# Mutating a minibinder against a DUF6455 protein

The surface this binder covers is mostly helical, with hydrophobic side chains lying among polar and charged ones. It belongs to a DUF6455 domain-containing protein from Ruegeria conchae, and the sequence used may be a single domain of that protein.

Target: MPQLGRIMPHFHLVQRMARAIGADVVAAHRNGRLEQQDWAQMIHACRGCEWAHACTDWLHKNENVEKAPVACPNRAMFAAIKVGSNG

Starting binder: PSKKERRRLKRARRKAKRIIKKAEKISKGKSKLAAFRREDLAPYGMLYDYYLKSYASDLAEEIVEEMREFLKEMRRAKKAEKKRLAAQ

This is the structural model for those sequences.
């Protein structure tokens, strides 16, 4: 049974991914598009990600991309955050 | 939740409020060169609020400790910027 990763490392990974793909988490929250439970679920999903160890290397290679990688469990949520940013 | 957990959550809540208040002072926009802003704490706050409401005291305490470390970094950055500006 795989264990969930530690919360703070994954919190930072989700934040780094958001920056790399241009998903503005703060703006989404301010506009009511991202509630605290949604954010906590994103962190939780990342904590269960089997790709997490390779995620750091991906982030080193990719700074300004449009979409999160297919392996990212938060790919759909990040896409939703980006759409809401422009209205 | 147990009485012990309620006390832990009360303590964590007081610490978080104190950290946020101090961060607001630091992030008054004293300079466009400021490295950190008040809104940089929003992702921490969202997570903290969720765990507080869920009575997840261990997780709430973990977030508060990270917020404290972030506040230390904010203070260091502001101090260095102040020195830099004073030396102009």
């Amino acid at each position: 049974m795989p264990q969930l990763g530690r919360i703070m490392p994954h919190f930072h990974l989700v934040q780094r991914m958001a920056r790399a793909i241009g998903a503005d988490v703060v703006a989404a929250h301010r506009n009511g598009r991202l509630e605290q439970q949604d954010w906590a679920q994103m962190i939780h999903a990342c904590r269960g990600c089997e790709w997490a160890h390779a995620c750091t290397d991906w982030l080193h290679k990719n700074e300004n991309v449009e979409k999160a990688p297919v392996a990212c469990p938060n790919r759909a949520m990040f896409a939703a955050i980006k759409v809401g940013s422009n209205g | 939740p147990s009485k012990k957990e309620r006390r832990r959550l009360k303590r964590a809540r007081r610490k978080a409020k104190r950290i946020i208040k101090k961060a607001e002072k630091i992030s008054k926009g004293k300079s466009k060169l400021a490295a950190f802003r008040r809104e940089d704490l929003a992702p921490y706050g969202m997570l903290y609020d969720y765990y507080l409401k869920s009575y997840a005291s261990d997780l709430a305490e973990e977030i508060v400790e990270e917020m404290r470390e972030f506040l230390k970094e904010m203070r260091r950055a502001k101090k260095a910027e102040k020195k830099r500006l004073a030396a102009q």

The starting binder has 88 residues and meets the target with its second and third helices. All complexes here are models, so structures and binding outcomes alike are predicted rather than measured. Each candidate mutates the parent sequence, meaning the best binder so far, and is compared with it.

## Asparagine in place of Asp49

Q: Would asparagine in place of Asp49 disrupt binding?

A: No, it enhances predicted binding and is kept. Aspartate, on the binder's second helix, has no steady target contact, while asparagine brushes the target's Gln36. A neutral amide may suit that polar neighbor, though so light a touch explains little.

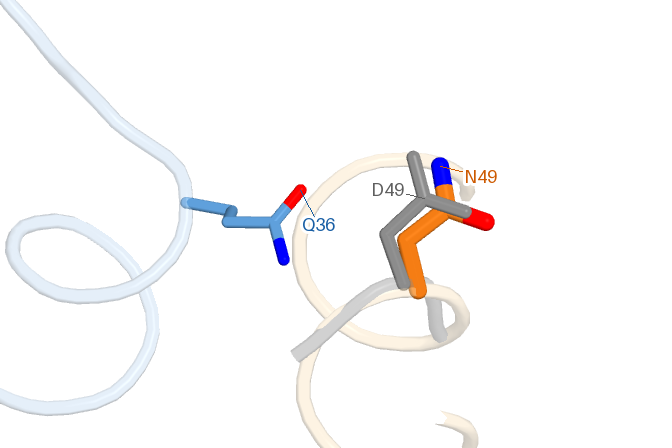
Asparagine in place of Asp49 by the target's Gln36, with the old side chain gray, the new one orange and target residues blue. In every panel, a dashed line is a polar contact in that particular model; the text counts only contacts that most of the models share.

## Valine in place of Ile63

Q: Suppose someone swaps in valine for Ile63. Is that an upgrade?

A: Yes, a predicted upgrade, and it carries forward. On the third helix, isoleucine grazes the target's Met8, whereas valine grazes both Ile7 and Met8. The binder's Glu66 also gains contact with the target's His12, so the smaller side chain may let the helix settle better.

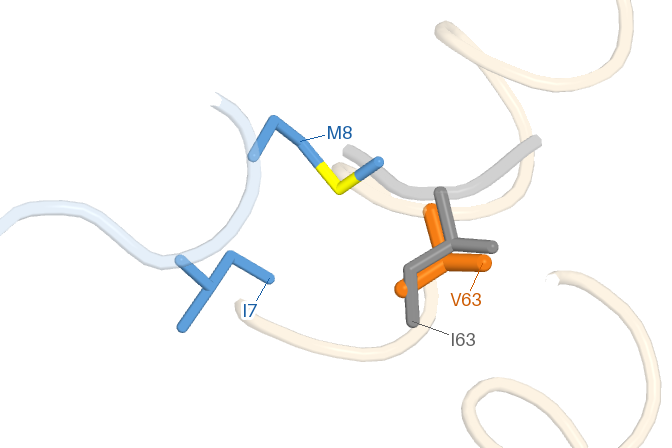
Valine in place of Ile63, with the target's Ile7 and Met8.

## Alanine in place of Val63

Q: Does alanine in place of Val63 bring stronger binding than the parent sequence has?

A: No, predicted binding weakens greatly, so valine stays. Alanine still skims the target's Met8 but misses Ile7, and the binder's Glu66 leaves the target's His12. The position seems to want intermediate bulk, less than isoleucine and more than alanine.

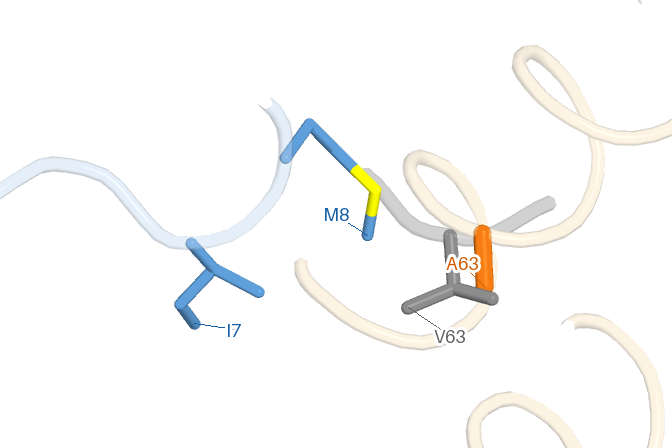
Alanine in place of Val63, with the target's Ile7 and Met8.

## Serine in place of Pro43

Q: Would serine in place of Pro43 disrupt binding?

A: Yes, modelled binding suffers, and the mutation is dropped. Proline, on the second helix, nestles against the target's Phe11, Gln15, Val26 and Trp39. Serine keeps the backbone hydrogen bond to Trp39 but loses the packing with Gln15 and Val26. Although the binder's Asp40 gains polar bonds to the target's Gln15 and Arg19, a small hydroxyl side chain probably underfills this largely hydrophobic spot.

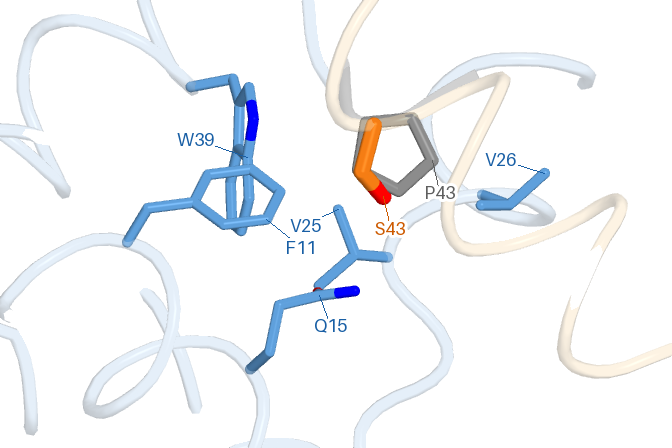
Serine in place of Pro43, with the target's Phe11, Gln15, Val25, Val26 and Trp39.

## Arginine in place of Ala42

Q: Suppose arginine goes in place of Ala42. Is that an upgrade?

A: No, more of a wash in the prediction, and alanine stays. Alanine rests against the target's His29. Arginine adds a hydrogen bond there and reaches the target's Val26 and Arg30, but repulsion from the positive Arg30 may cancel those gains.

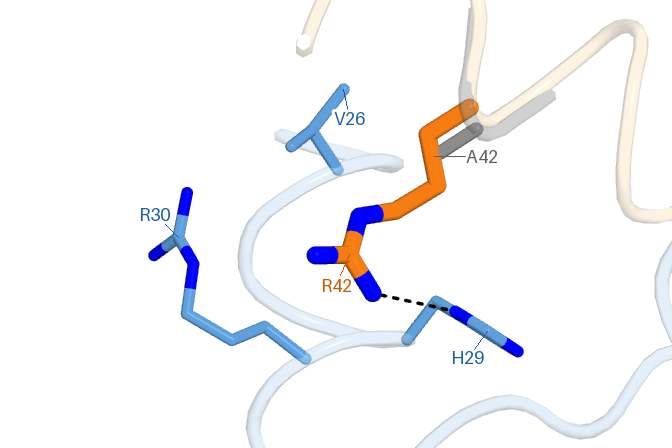
Arginine in place of Ala42, with the target's Val26, His29 and Arg30.

## Arginine in place of Tyr50

Q: Does arginine in place of Tyr50 strengthen binding?

A: No, computed binding falls sharply, so tyrosine remains. Its ring, on the second helix, lies against the target's Gln36, Gln37 and Ala40. Arginine loses Gln36, and the binder's Glu39 slips off the target's Val26. A flexible, charged chain is probably a poor substitute for a flat ring.

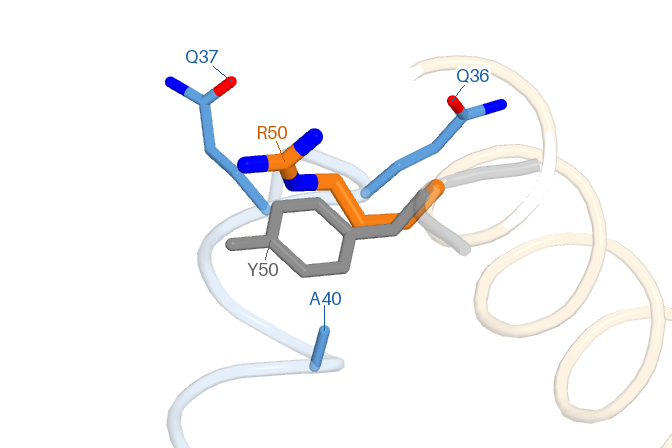
Arginine in place of Tyr50, with the target's Gln36, Gln37 and Ala40.

## Proline in place of Glu66

Q: Would proline in place of Glu66 disrupt binding?

A: Yes, severely in the prediction, and it is rejected. Glutamate lies against the target's Met8 and His12 and hydrogen-bonds to the histidine. With proline, the binder cannot be placed reliably. Proline cannot make that side-chain bond and may also kink the third helix.

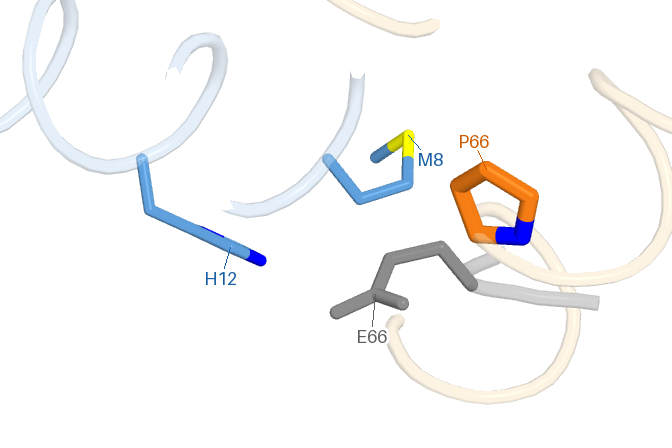
Proline in place of Glu66, laid onto the earlier design's pose, with the target's Met8 and His12.

## Isoleucine in place of Leu47, valine in place of Glu62

Q: Suppose isoleucine replaces Leu47 and valine replaces Glu62. Is that an upgrade?

A: No, a predicted downgrade, and neither is kept. Isoleucine retains leucine's contacts with the target's Phe11, Ala40 and Ile43 and adds Trp39. Valine touches the target's Met8, whereas glutamate touches Ile7. Both newcomers branch close to the backbone, which can strain a helix, but their effects cannot be separated.

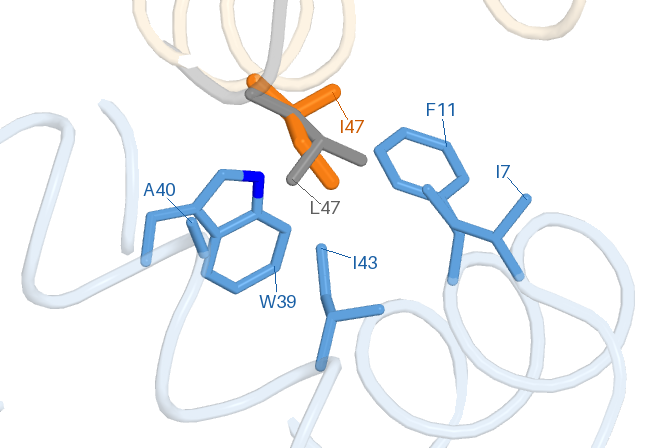
Isoleucine in place of Leu47, with the target's Ile7, Phe11, Trp39, Ala40 and Ile43.

## Aspartate in place of Tyr50

Q: Does aspartate in place of Tyr50 give stronger binding?

A: No, predicted binding is far weaker, and tyrosine stays. No trustworthy arrangement of the complex emerges. A short, charged side chain presumably cannot cover the target's Gln36, Gln37 and Ala40 as the ring does.

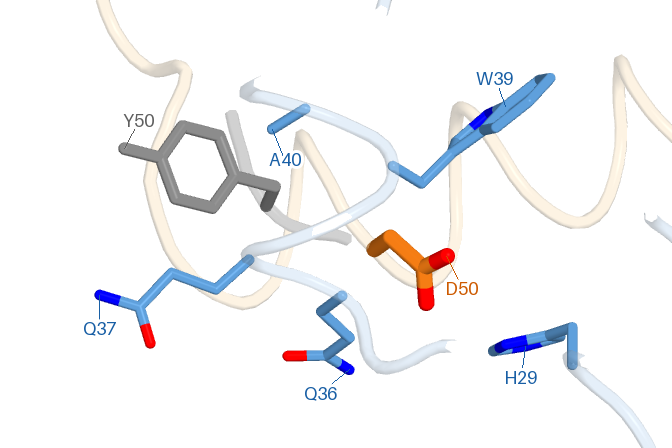
Aspartate in place of Tyr50, with the target's His29, Gln36, Gln37, Trp39 and Ala40.

## Leucine in place of Tyr50

Q: Would leucine in place of Tyr50 disrupt binding?

A: Yes, modelled binding drops steeply, and leucine is discarded. The binder's position is again uncertain, so no new contacts can be read. Hydrophobicity alone seems unable to replace tyrosine's fit against the target's glutamines.

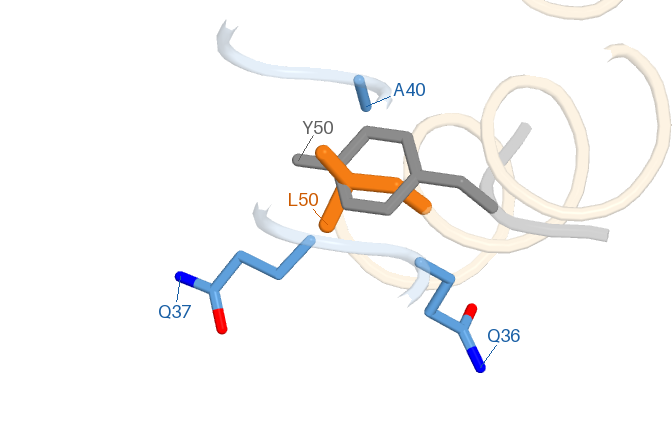
Leucine in place of Tyr50, with the target's Gln36, Gln37 and Ala40.

## Glutamate in place of Phe36, leucine in place of Pro43

Q: Suppose glutamate replaces Phe36 and leucine replaces Pro43. Is that an upgrade?

A: Yes, a predicted upgrade, and both join the parent sequence. Phenylalanine has no lasting target contact, while glutamate meets the target's Arg19. Leucine preserves proline's contacts and adds the target's Val25. The binder's Glu39 also forms a salt bridge with the target's Arg19, despite approaching the like-charged Asp24. Fuller packing and complementary charge could both help, so neither mutation gets sole credit.

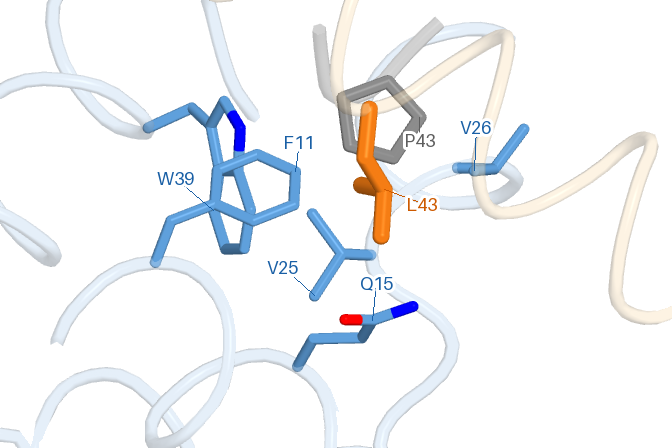
Leucine in place of Pro43, with the target's Phe11, Gln15, Val25, Val26 and Trp39.

## Glutamate in place of Ala80

Q: Does glutamate in place of Ala80 bring stronger binding?

A: No, predicted binding roughly matches that of the parent sequence, which stands. Neither residue, late in the third helix, engages the target, so the added charge probably just faces solvent.

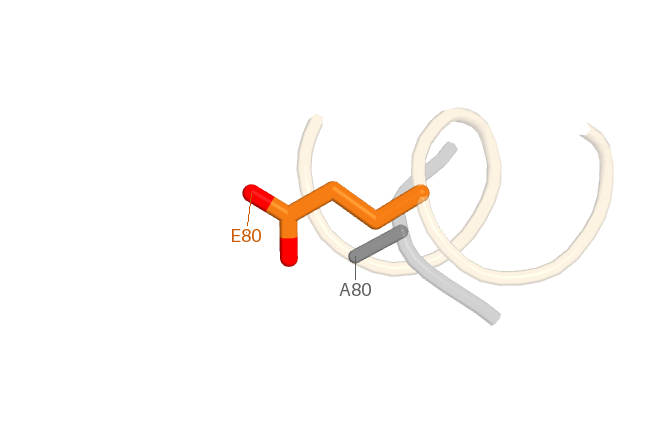
Glutamate in place of Ala80, with no target residue close enough to draw.

## Leucine in place of Ala23, arginine in place of Ala42

Q: Would leucine in place of Ala23, together with arginine in place of Ala42, disrupt binding?

A: Yes, heavily in the model, and both are dropped. Position 23, on the first helix, makes no steady target contact either way. Arginine touches the target's Val26, as alanine now does, but sits near the positive Arg30 without its earlier hydrogen bond to His29. The binder's Glu36 and Glu39 both lose the target's Arg19, which may contribute.

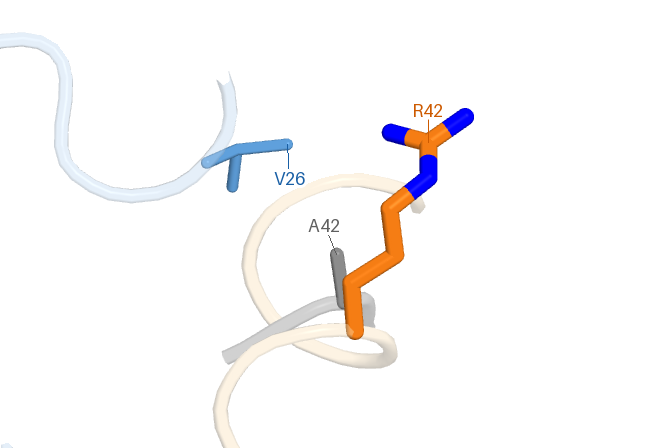
Arginine in place of Ala42, with the target's Val26.

## Alanine in place of Ser54

Q: Suppose alanine goes in place of Ser54. Is that an upgrade?

A: No, the prediction is about even, and serine remains. Neither residue holds a contact with the target, so this second-helix hydroxyl appears to matter little.

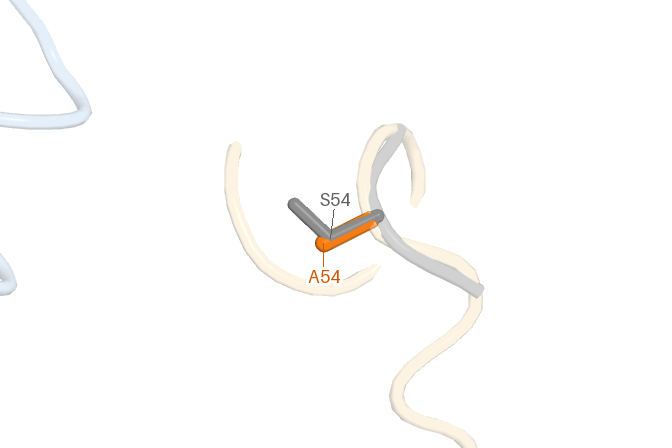
Alanine in place of Ser54, with no target residue close enough to draw.

## Leucine in place of Ala23

Q: Does leucine in place of Ala23, on its own, strengthen binding?

A: No, predicted binding weakens, and alanine stays. Leucine remains off the interface, yet the binder's Glu36 loses the target's Arg19 and the binder's Tyr44 loses the target's Met8. Extra bulk may shift the binder's helices. The drop is smaller than when paired with the arginine, suggesting that the arginine adds to the harm in that setting.

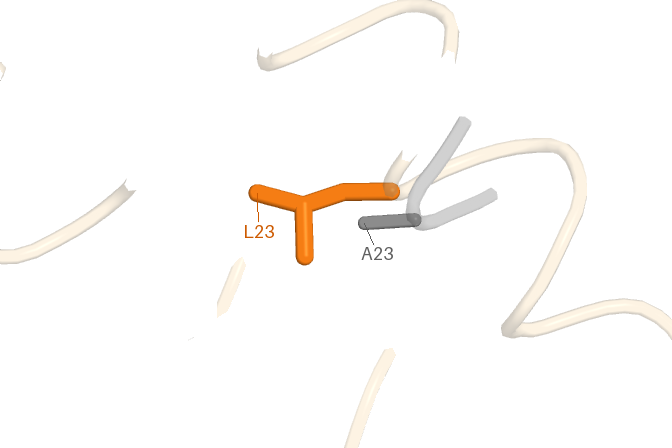
Leucine in place of Ala23, with no target residue close enough to draw.

## Arginine in place of Glu39, leucine in place of Tyr50

Q: Would arginine in place of Glu39, with leucine in place of Tyr50, disrupt binding?

A: Yes, computed binding is much poorer, and neither is kept. Arginine trades glutamate's salt bridge with the target's Arg19 for one with Asp24, and touches Val26. Leucine reaches the target's Gln36 and Gln37 but misses Ala40. Since that leucine is already very costly alone, the charge reversal cannot be judged.

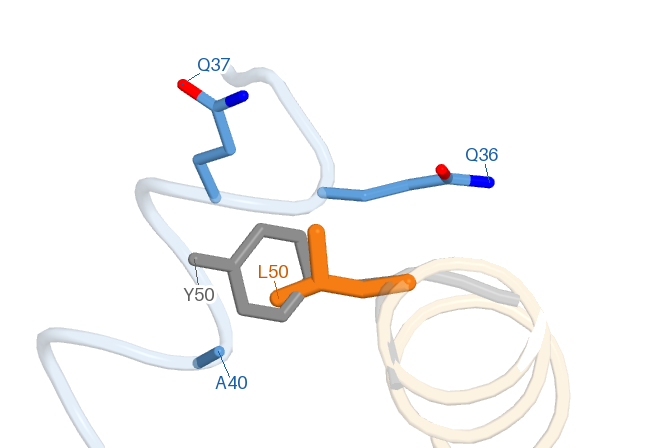
Leucine in place of Tyr50, with the target's Gln36, Gln37 and Ala40.

## Glutamate in place of Leu59

Q: Suppose glutamate goes in place of Leu59. Is that an upgrade?

A: Yes, a predicted upgrade, and it carries forward. Both residues lean from the third helix onto the target's Ile7, and the binder's Glu62 now reaches the target's Met8. Glutamate's methylene groups may preserve the packing while its charge faces water, though the contacts do not fully explain the gain.

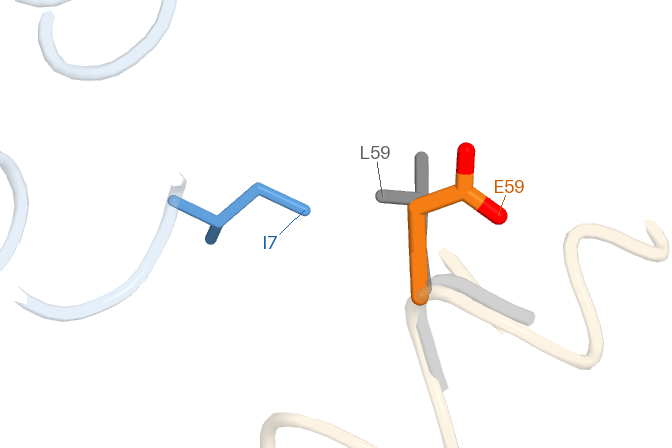
Glutamate in place of Leu59, with the target's Ile7.

## Leucine in place of Tyr48

Q: Does leucine in place of Tyr48 bring stronger binding?

A: Yes, stronger binding is predicted, and leucine is kept. Neither residue steadily touches the target. The binder's Asn49 now rests against the target's Gln36, while the binder's Glu62 leaves the target's Met8. The benefit is probably indirect, perhaps from how the second helix is seated.

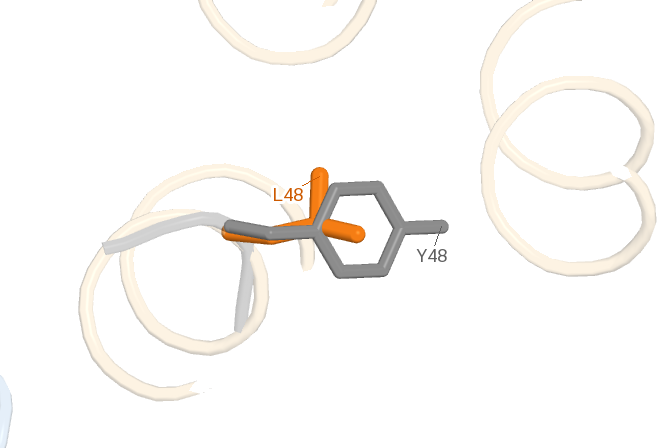
Leucine in place of Tyr48, with no target residue close enough to draw.

## Threonine in place of Tyr50

Q: Would threonine in place of Tyr50 disrupt binding?

A: Yes, predicted binding deteriorates greatly, so tyrosine stays. Threonine hydrogen-bonds to the target's Gln36 and still touches Gln37 and Ala40. However, the binder's Asn49 loses the target's Gln36, and the binder's Glu36 and Glu39 lose the target's Arg19. A hydroxyl without the ring seems too little to steady the helix.

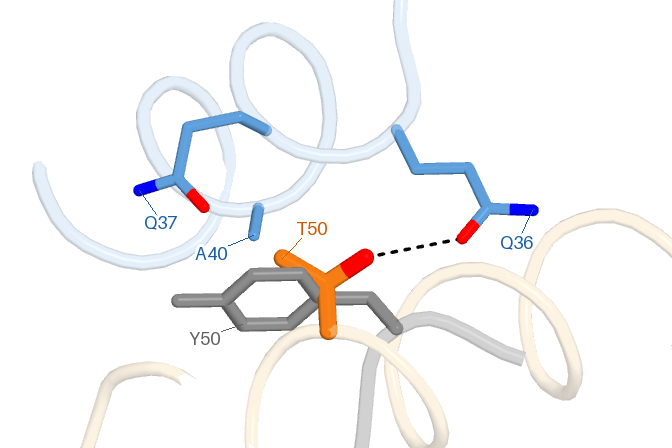
Threonine in place of Tyr50, with the target's Gln36, Gln37 and Ala40.

## The resulting design

The best candidate overall is the one that adds leucine in place of Tyr48, and it also inherits Glu36, Leu43, Asn49, Glu59 and Val63. Its modelled interface is confident, and its predicted binding is far better than the starting binder's.

Final binder: PSKKERRRLKRARRKAKRIIKKAEKISKGKSKLAAERREDLALYGMLLNYYLKSYASDEAEEVVEEMREFLKEMRRAKKAEKKRLAAQ

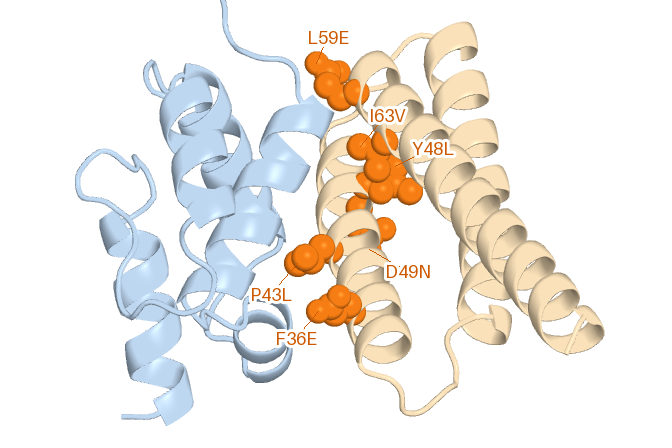
The final complex, with the target pale blue, the binder pale orange and side chains that differ from the start as orange spheres.

## What this target wants

The predictions favor a second helix that lays hydrophobic side chains across the target's Phe11 and Trp39. The binder's Leu43, Tyr44, Met46 and Leu47 cover this region, and position 43 appears to need nonpolar bulk. The binder's Tyr50, against the target's Gln36, Gln37 and Ala40, outperforms every replacement tried, suggesting a need for its broad ring.

Around that center, the models favor acidic binder residues at 36, 39 and 40 facing the target's Arg19, and a neutral amide at 49 beside the target's Gln36. On the third helix, they favor glutamate at 59 and valine at 63 near the target's Ile7, with the binder's Glu66 hydrogen-bonding to the target's His12.

In the binder, the predictions argue against replacing Tyr50, serine at 43, alanine at 63, proline at 66 and leucine at 23, and they show no benefit from arginine at 42. Positions off the interface deserve care too: the mutations at 54 and 80 change little, but those at 23 and 48 shift predicted binding without any steady contact of their own.